Minibinder mutations against a Bacteroidales Dabb family protein

This site on a Dabb family protein from Bacteroidales mixes greasy and charged chemistry. Valine, isoleucine, phenylalanine and methionine side chains lie among lysines, an aspartate and polar groups, spread over helices, strands and loops. A binder has to cover the nonpolar surface without stranding the polar groups that it takes away from water. All structures and outcomes here are computed predictions, with no binding measurements behind them.

Target sequence: MIRHIVMFKLMRSGNEESLEETKMEVKNRLEALLSLISVIRSMEVGINVVKSERAFDVALVSTFDSLEDLETYRVHPDHQKVVSYIATVKDQSAAVDFEF

Starting binder sequence: SREAEEIAAMLLIGAQKATVRRLLKESGLSEEAKAEVRRKLEEIARDLERAGPEEANRERAREQFRGLLFEAFGVSGGEAERAMDETYADMQTV

Co-folded model of the target and the binder:
């Protein structure tokens, strides 16, 4: 199986309330993929609650049966819609994909 | 297909916004000048949305974008293309 983990740091171009709204929007759009993309075996999205210089804002933890299924997810039209939205609000991201 | 063209248009708009955001962050432009660049970028996005996602309209949006980057940042067409390619690659980390 494949574990797909992504961390997002979002832009600080707005006030604190707009940042929290953006974190929730990212979470909601990612979670919606679970019902749209059948190859996703599990998906959890969390908003960071421990503030630190190194902290990111939102984390995605997901599971796929194979690298082929991960590629199916990556190119899926609904995933690409989320990609296009996140591009408008993201400062940076980091990812790891591992077998287990 | 129509869905594929719609996705391409959404990705183009997202990539243009991300590229401009990065260039503004690195710029020495005044807050007024930054606001004007953001306003012009939103106009490009709205024009594409109104016209529809077809290749000809996406190409017009790319031309308008190159003009914006040159006017605001002095970025050549080749530099604009490289900046967009970097943004497209970065966007896929989701």
């Amino acid at each position: 199986m494949i574990r797909h983990i992504v961390m997002f740091k979002l832009m600080r171009s707005g006030n604190e309330e707009s940042l929290e709204e953006t974190k929730m929007e990212v979470k909601n759009r990612l979670e919606a993929l679970l019902s749209l993309i059948s190859v996703i075996r599990s998906m959890e999205v969390g908003i960071n609650v421990v503030k630190s210089e190194r902290a990111f804002d939102v984390a995605l933890v997901s599971t796929f049966d194979s690298l082929e299924d991960l590629e199916t997810y990556r190119v899926h039209p609904d995933h690409q819609k989320v990609v296009s939205y996140i591009a408008t609000v993201k400062d940076q991201s980091a990812a790891v994909d591992f077998e287990f | 297909s129509r869905e594929a063209e719609e996705i391409a248009a959404m990705l183009l708009i997202g990539a243009q916004k991300a590229t401009v955001r990065r260039l503004l962050k690195e710029s020495g432009l005044s807050e007024e000048a930054k606001a004007e660049v953001r306003r012009k970028l939103e106009e490009i996005a709205r024009d594409l949305e109104r016209a529809g996602p077809e290749e000809a309209n996406r190409e017009r949006a790319r031309e308008q974008f190159r003009g914006l980057l040159f006017e605001a940042f002095g970025v050549s067409g080749g530099e604009a293309e490289r900046a967009m390619d970097e943004t497209y690659a970065d966007m896929q980390t989701v």

The binder has 94 residues. Its first helix lies against the target's K81, V83, S84 and T88 and reaches M11 and D91. Its fourth helix meets the target's Q80, V83, A87 and K90, and its terminal V94 sits among the target's F8, H79, V83 and I86. Mutations are always in the binder, and each mutant is compared with the parent, the best design up to that point.

Mutant 1. D90K is predicted to destabilize the complex. Binder D90, in the fourth helix, makes a backbone hydrogen bond and a salt bridge with the target's K90. Lysine keeps the backbone bond but loses the bridge and brings like charges together, which probably explains the loss. The parent stays.

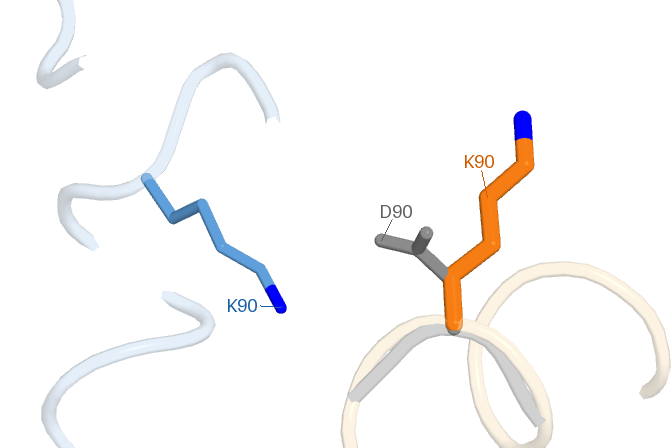
D90K beside target K90, with the old side chain in gray, the new one in orange and target residues in blue. The close-ups each come from a single predicted structure, whose polar contacts are dashed; the text goes by what most predictions agree on, which may be fewer bonds.

Mutant 2. I7H with A18H is predicted to destabilize the complex greatly, and neither is kept. In the parent's first helix, I7 rests against target K81 and A18 just grazes target A87. The mutant has no reliable modelled pose, so its contacts cannot be read. Bulky, polar rings may fit these spots poorly, but either histidine could be responsible.

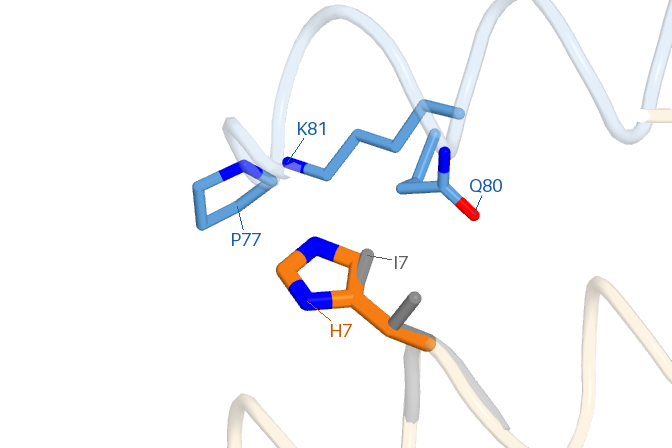
I7H with target P77, Q80 and K81, the mutant superimposed on the parent's pose.

Mutant 3. M10I, Q92M and V94F together leave predicted stability about the same. Binder position 10 trades contact with target K81 for a backbone hydrogen bond to S84, and position 92 trades its bond to target Q80 for a backbone bond to R74. The larger F94 still covers target F8, V83 and I86 and adds A87 and K90, but loses H79. Smaller shifts occur elsewhere, and the gains and losses may cancel. The parent is unchanged.

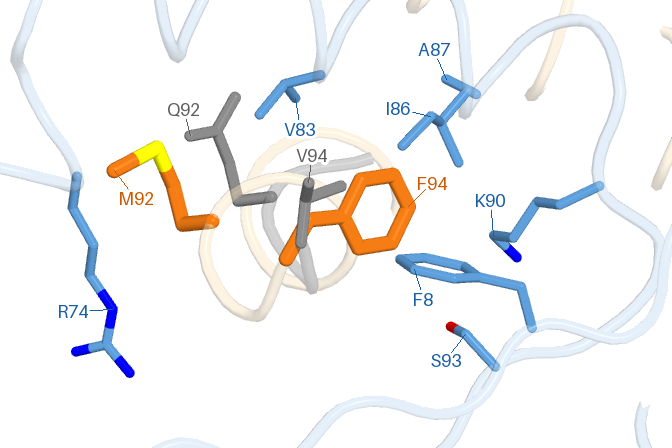
V94F and Q92M with target F8, R74, V83, I86, A87, K90 and S93.

Mutant 4. K25R makes no appreciable difference to predicted stability and is not adopted. Lysine and arginine at this first-helix position both form a salt bridge with target D91, so either positive side chain appears to serve.

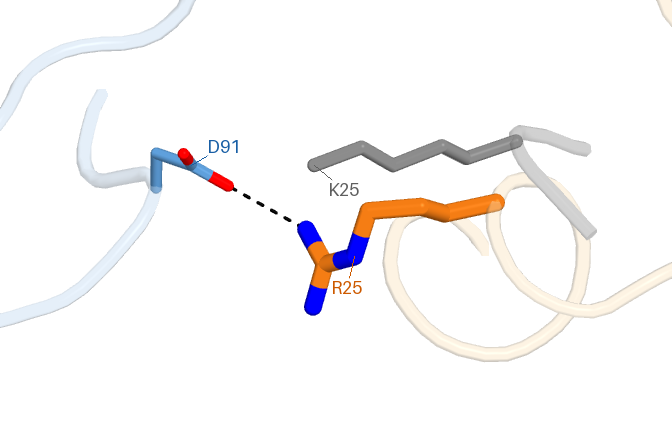
K25R and target D91.

Mutant 5. Combining K17R, R21Q and M91L is predicted to destabilize the complex severely. Binder R21 lies against target M11 and T88 and hydrogen-bonds to the backbone of A87 and T88. Glutamine keeps M11 but bonds to target D91 instead. Binder L91 holds target A87 but loses the V83 contact that methionine makes, while position 17 touches the target only lightly with either residue. Thinner coverage of the target helix may be the cost, though no single mutation can be blamed. All are dropped.

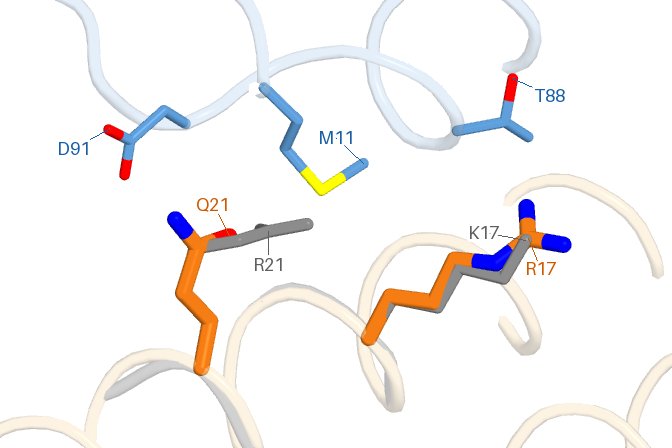
R21Q and K17R with target M11, T88 and D91, the parent superimposed on the mutant's pose.

Mutant 6. R21K, K25T and Q92N bring a large predicted destabilization, and the parent stands. Binder K21 gives up arginine's backbone bonds and takes over the salt bridge to target D91, which T25 cannot make. The shorter N92 loses target Q80 and only brushes R74. Relocating the bridge apparently does not make up for the combined losses.

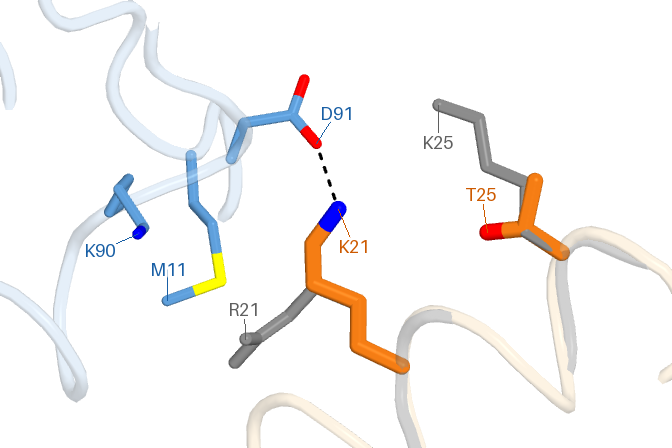
R21K and K25T with target M11, K90 and D91, the parent superimposed on the mutant's pose.

Mutant 7. T93V is predicted to stabilize the complex and becomes the parent. T93, in the binder's tail, only skims the target's strands around V6, F8 and S93 to A95. Valine has nearly the same shape, with a methyl replacing the hydroxyl. It settles against target S93 and A94 and gains a backbone hydrogen bond to S93, suggesting that a nonpolar branch seats the tail better here.

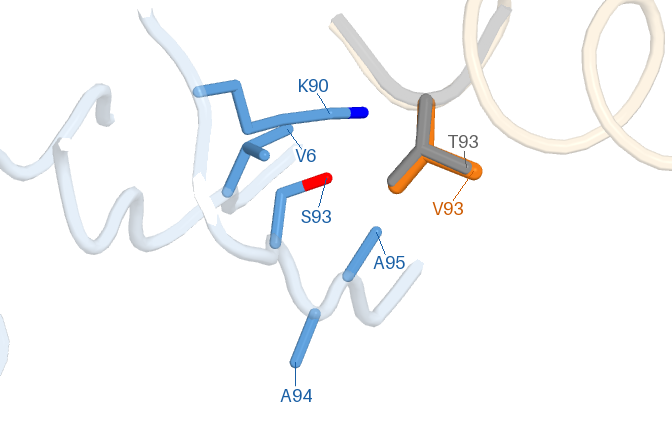
T93V with target V6, K90, S93, A94 and A95.

Mutant 8. A18E alone is predicted to destabilize the complex heavily and is discarded. Like alanine, glutamate makes only glancing contact with target A87, and it forms no salt bridge with nearby target K90. Binder R21 gains a bond to the backbone of target D91, but M10 leaves target K81 and V93 no longer nestles against target S93 and A94. A larger, charged residue seems to disturb the fit well beyond its own position, which also offers a possible reading of A18H.

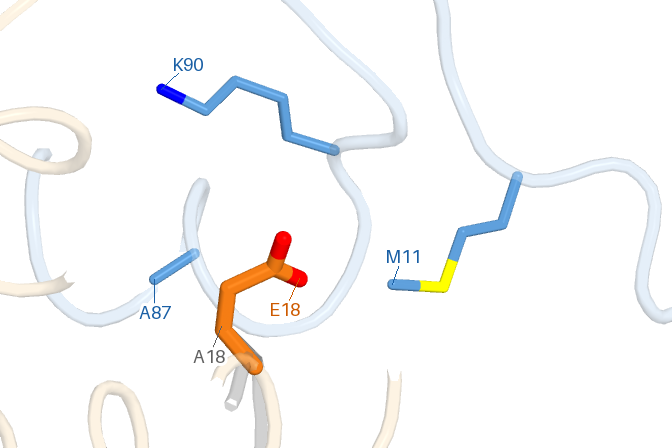
A18E with target M11, A87 and K90.

Mutant 9. For L11Y, Q92A and V93E, the prediction is a much less stable complex. Binder position 11 shifts from target V83 and S84 to Q80 and V83, and A92 loses the hydrogen bond to target Q80. E93 still bonds to target S93, but its packing moves from S93 and A94 to A95. A charge may be unwelcome where valine fits, although the other mutations could matter as much. None is carried forward.

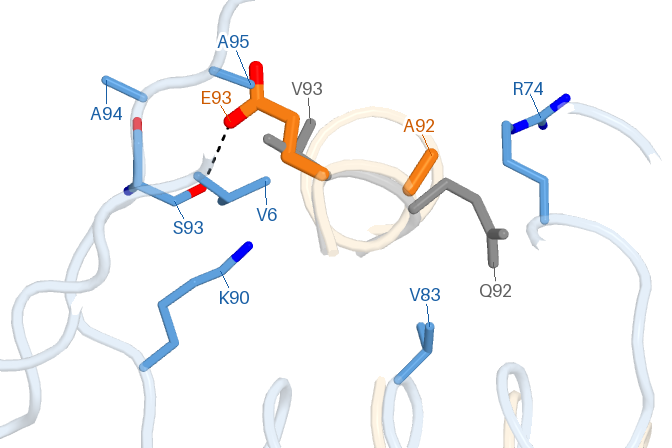
V93E and Q92A with target V6, R74, V83, K90, S93, A94 and A95.

Mutant 10. I7V, R62I and V93I leave the complex about as stable as predicted for the parent, which is retained. In this parent, binder I7 touches target P77 as well as K81; valine keeps both and adds Q80. I93 repeats valine's contacts with target S93 and A94, and binder position 62, in the third helix, stays off the interface. Exchanging similar branched side chains changes little in this combination.

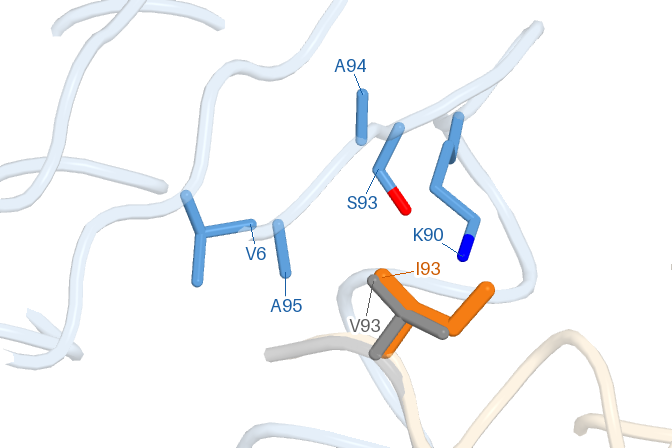
V93I with target V6, K90, S93, A94 and A95.

Mutant 11. Q92Y is predicted to destabilize the complex, so glutamine stays. Tyrosine preserves the hydrogen bond to target Q80 and lays its ring against Q80 and V83, while binder I7 also gains contact with Q80. These added contacts do not explain the outcome.

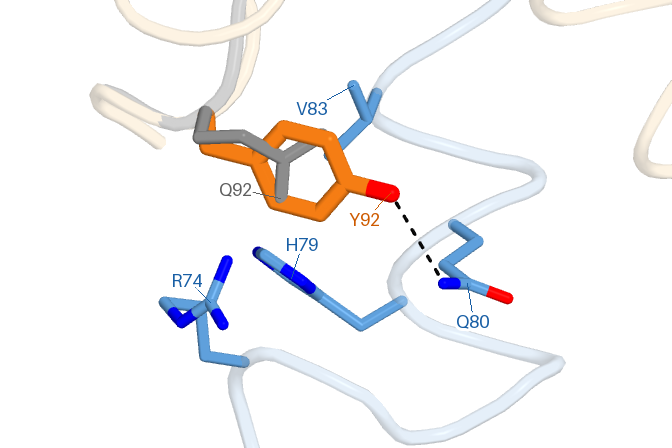
Q92Y with target R74, H79, Q80 and V83.

Mutant 12. Together, R21H, E49Q and V93I are predicted to stabilize the complex, and all pass into the new parent. Binder H21 keeps target M11 and replaces arginine's bonds to the target backbone, by now at A87 and K90, with a hydrogen bond to D91. Binder K17 comes to rest on target T88. I93 sits more loosely than valine, and Q49, in the second helix, has no lasting target contact. Histidine is a plausible contributor, but it is not isolated, and glutamine makes the same contacts in mutant 5 with a very different outcome.

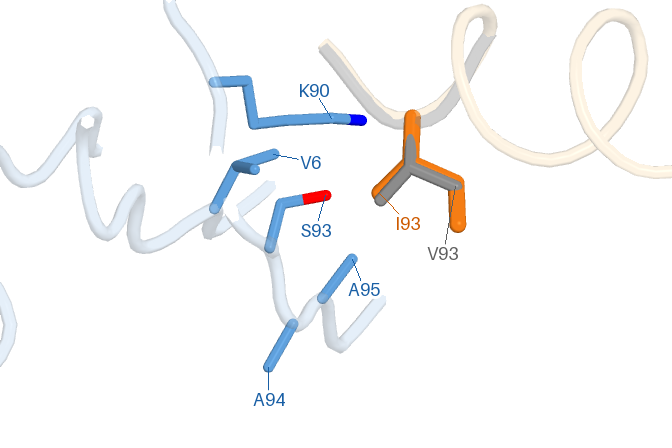
V93I with target V6, K90, S93, A94 and A95.

Mutant 13. Predicted stability falls with M10E, T19I and Y88F, and the parent is kept. Binder M10 leans on target K81, whereas glutamate merely grazes S84 and makes no salt bridge with the lysine. Binder positions 19 and 88 are off the interface before and after. Losing nonpolar character at position 10 is a likely cause, though effects on the binder's own fold cannot be excluded.

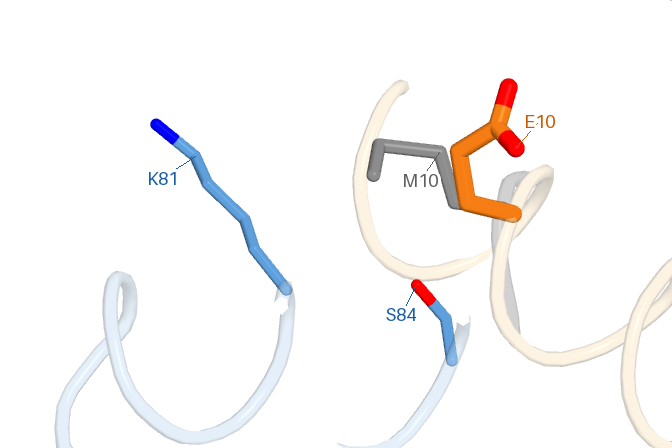
M10E with target K81 and S84.

Mutant 14. H21V with Q92T is predicted to destabilize the complex sharply and is set aside. In the parent, binder H21 touches target M11 and bonds to D91, and binder Q92 bonds to target Q80. Valine has no polar side-chain group and threonine has less reach, so both bonds may be lost. This is uncertain because the mutant yields no trustworthy pose.

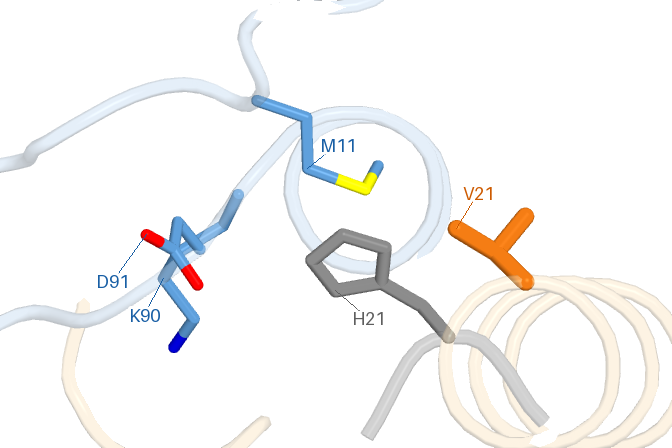
H21V with target M11, K90 and D91.

Mutant 15. The set M10S, D90L and V94A is predicted to destabilize the complex. Binder S10 loses target K81, and L90 keeps the backbone bond to target K90 without the salt bridge. Binder A94 retains its backbone bonds to target H4 and H79 but, of valine's packing partners, reaches only F8. Binder L11 also slips off target V83. I93 regains its hold on target S93 and A94, apparently too little to compensate, and the parent remains.

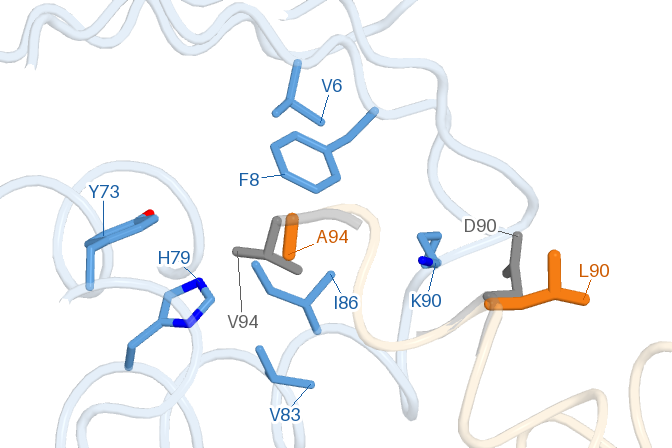
V94A and D90L with target V6, F8, Y73, H79, V83, I86 and K90.

Mutant 16. I7V with A89E is predicted to stabilize the complex, and both are kept. The smaller V7 stays on target K81 but leaves P77, which binder E3 now touches. Binder I93 recovers its packing and backbone bond at target S93, while E89, in the fourth helix, makes no persistent target contact. A slight reseating of the binder may explain the gain. I7V also appears in the neutral mutant 10, so it cannot take the credit alone.

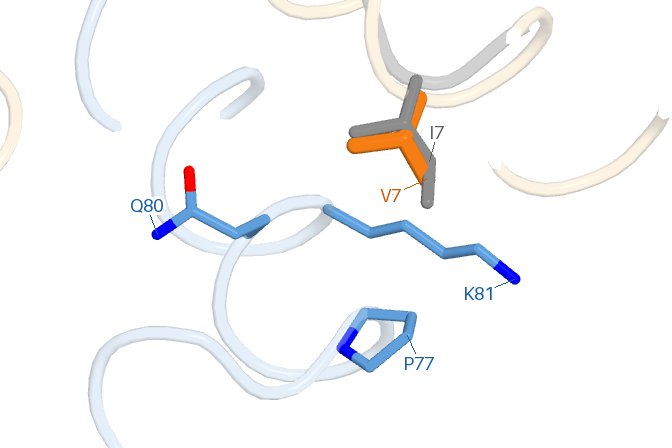
I7V with target P77, Q80 and K81.

Mutant 16 is the best design overall. It differs from the start by I7V, R21H, E49Q, A89E and T93I, and is predicted to form a far more stable complex, with a confidently modelled interface.

Final binder sequence: SREAEEVAAMLLIGAQKATVHRLLKESGLSEEAKAEVRRKLEEIARDLQRAGPEEANRERAREQFRGLLFEAFGVSGGEAERAMDETYEDMQIV

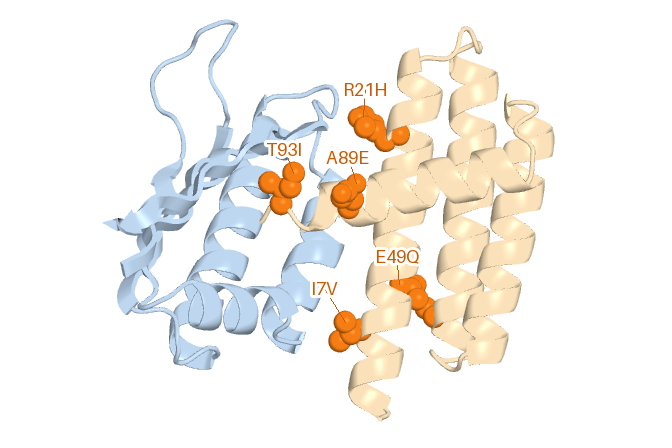
The whole final complex, with the target in pale blue, the binder in pale orange and side chains that differ from the start as orange spheres.

The predictions favor nonpolar cover along the target helix: valine or isoleucine at binder position 7 and methionine at 10 against K81, leucine at 11 on V83 and S84, and methionine at 91 over V83 and A87. Binder position 18, facing target A87, does best as alanine. In the tail, they favor valine or isoleucine at 93 against target S93 and A94, and at least valine's bulk at 94 to reach target F8, V83 and I86.

Around this core, the predictions favor aspartate at binder position 90 for target K90, lysine or arginine at 25 for target D91, and glutamine at 92 for target Q80. The best design adds histidine at 21 between target M11 and D91, and its E3 forms a salt bridge with target K81. The clearest things to avoid are lysine at binder position 90, glutamate at 18 and tyrosine at 92. With less certainty, since they appear only in combinations, the predictions also disfavor polar residues at 7 and 10, glutamate at 93, and shorter side chains at 92 and 94.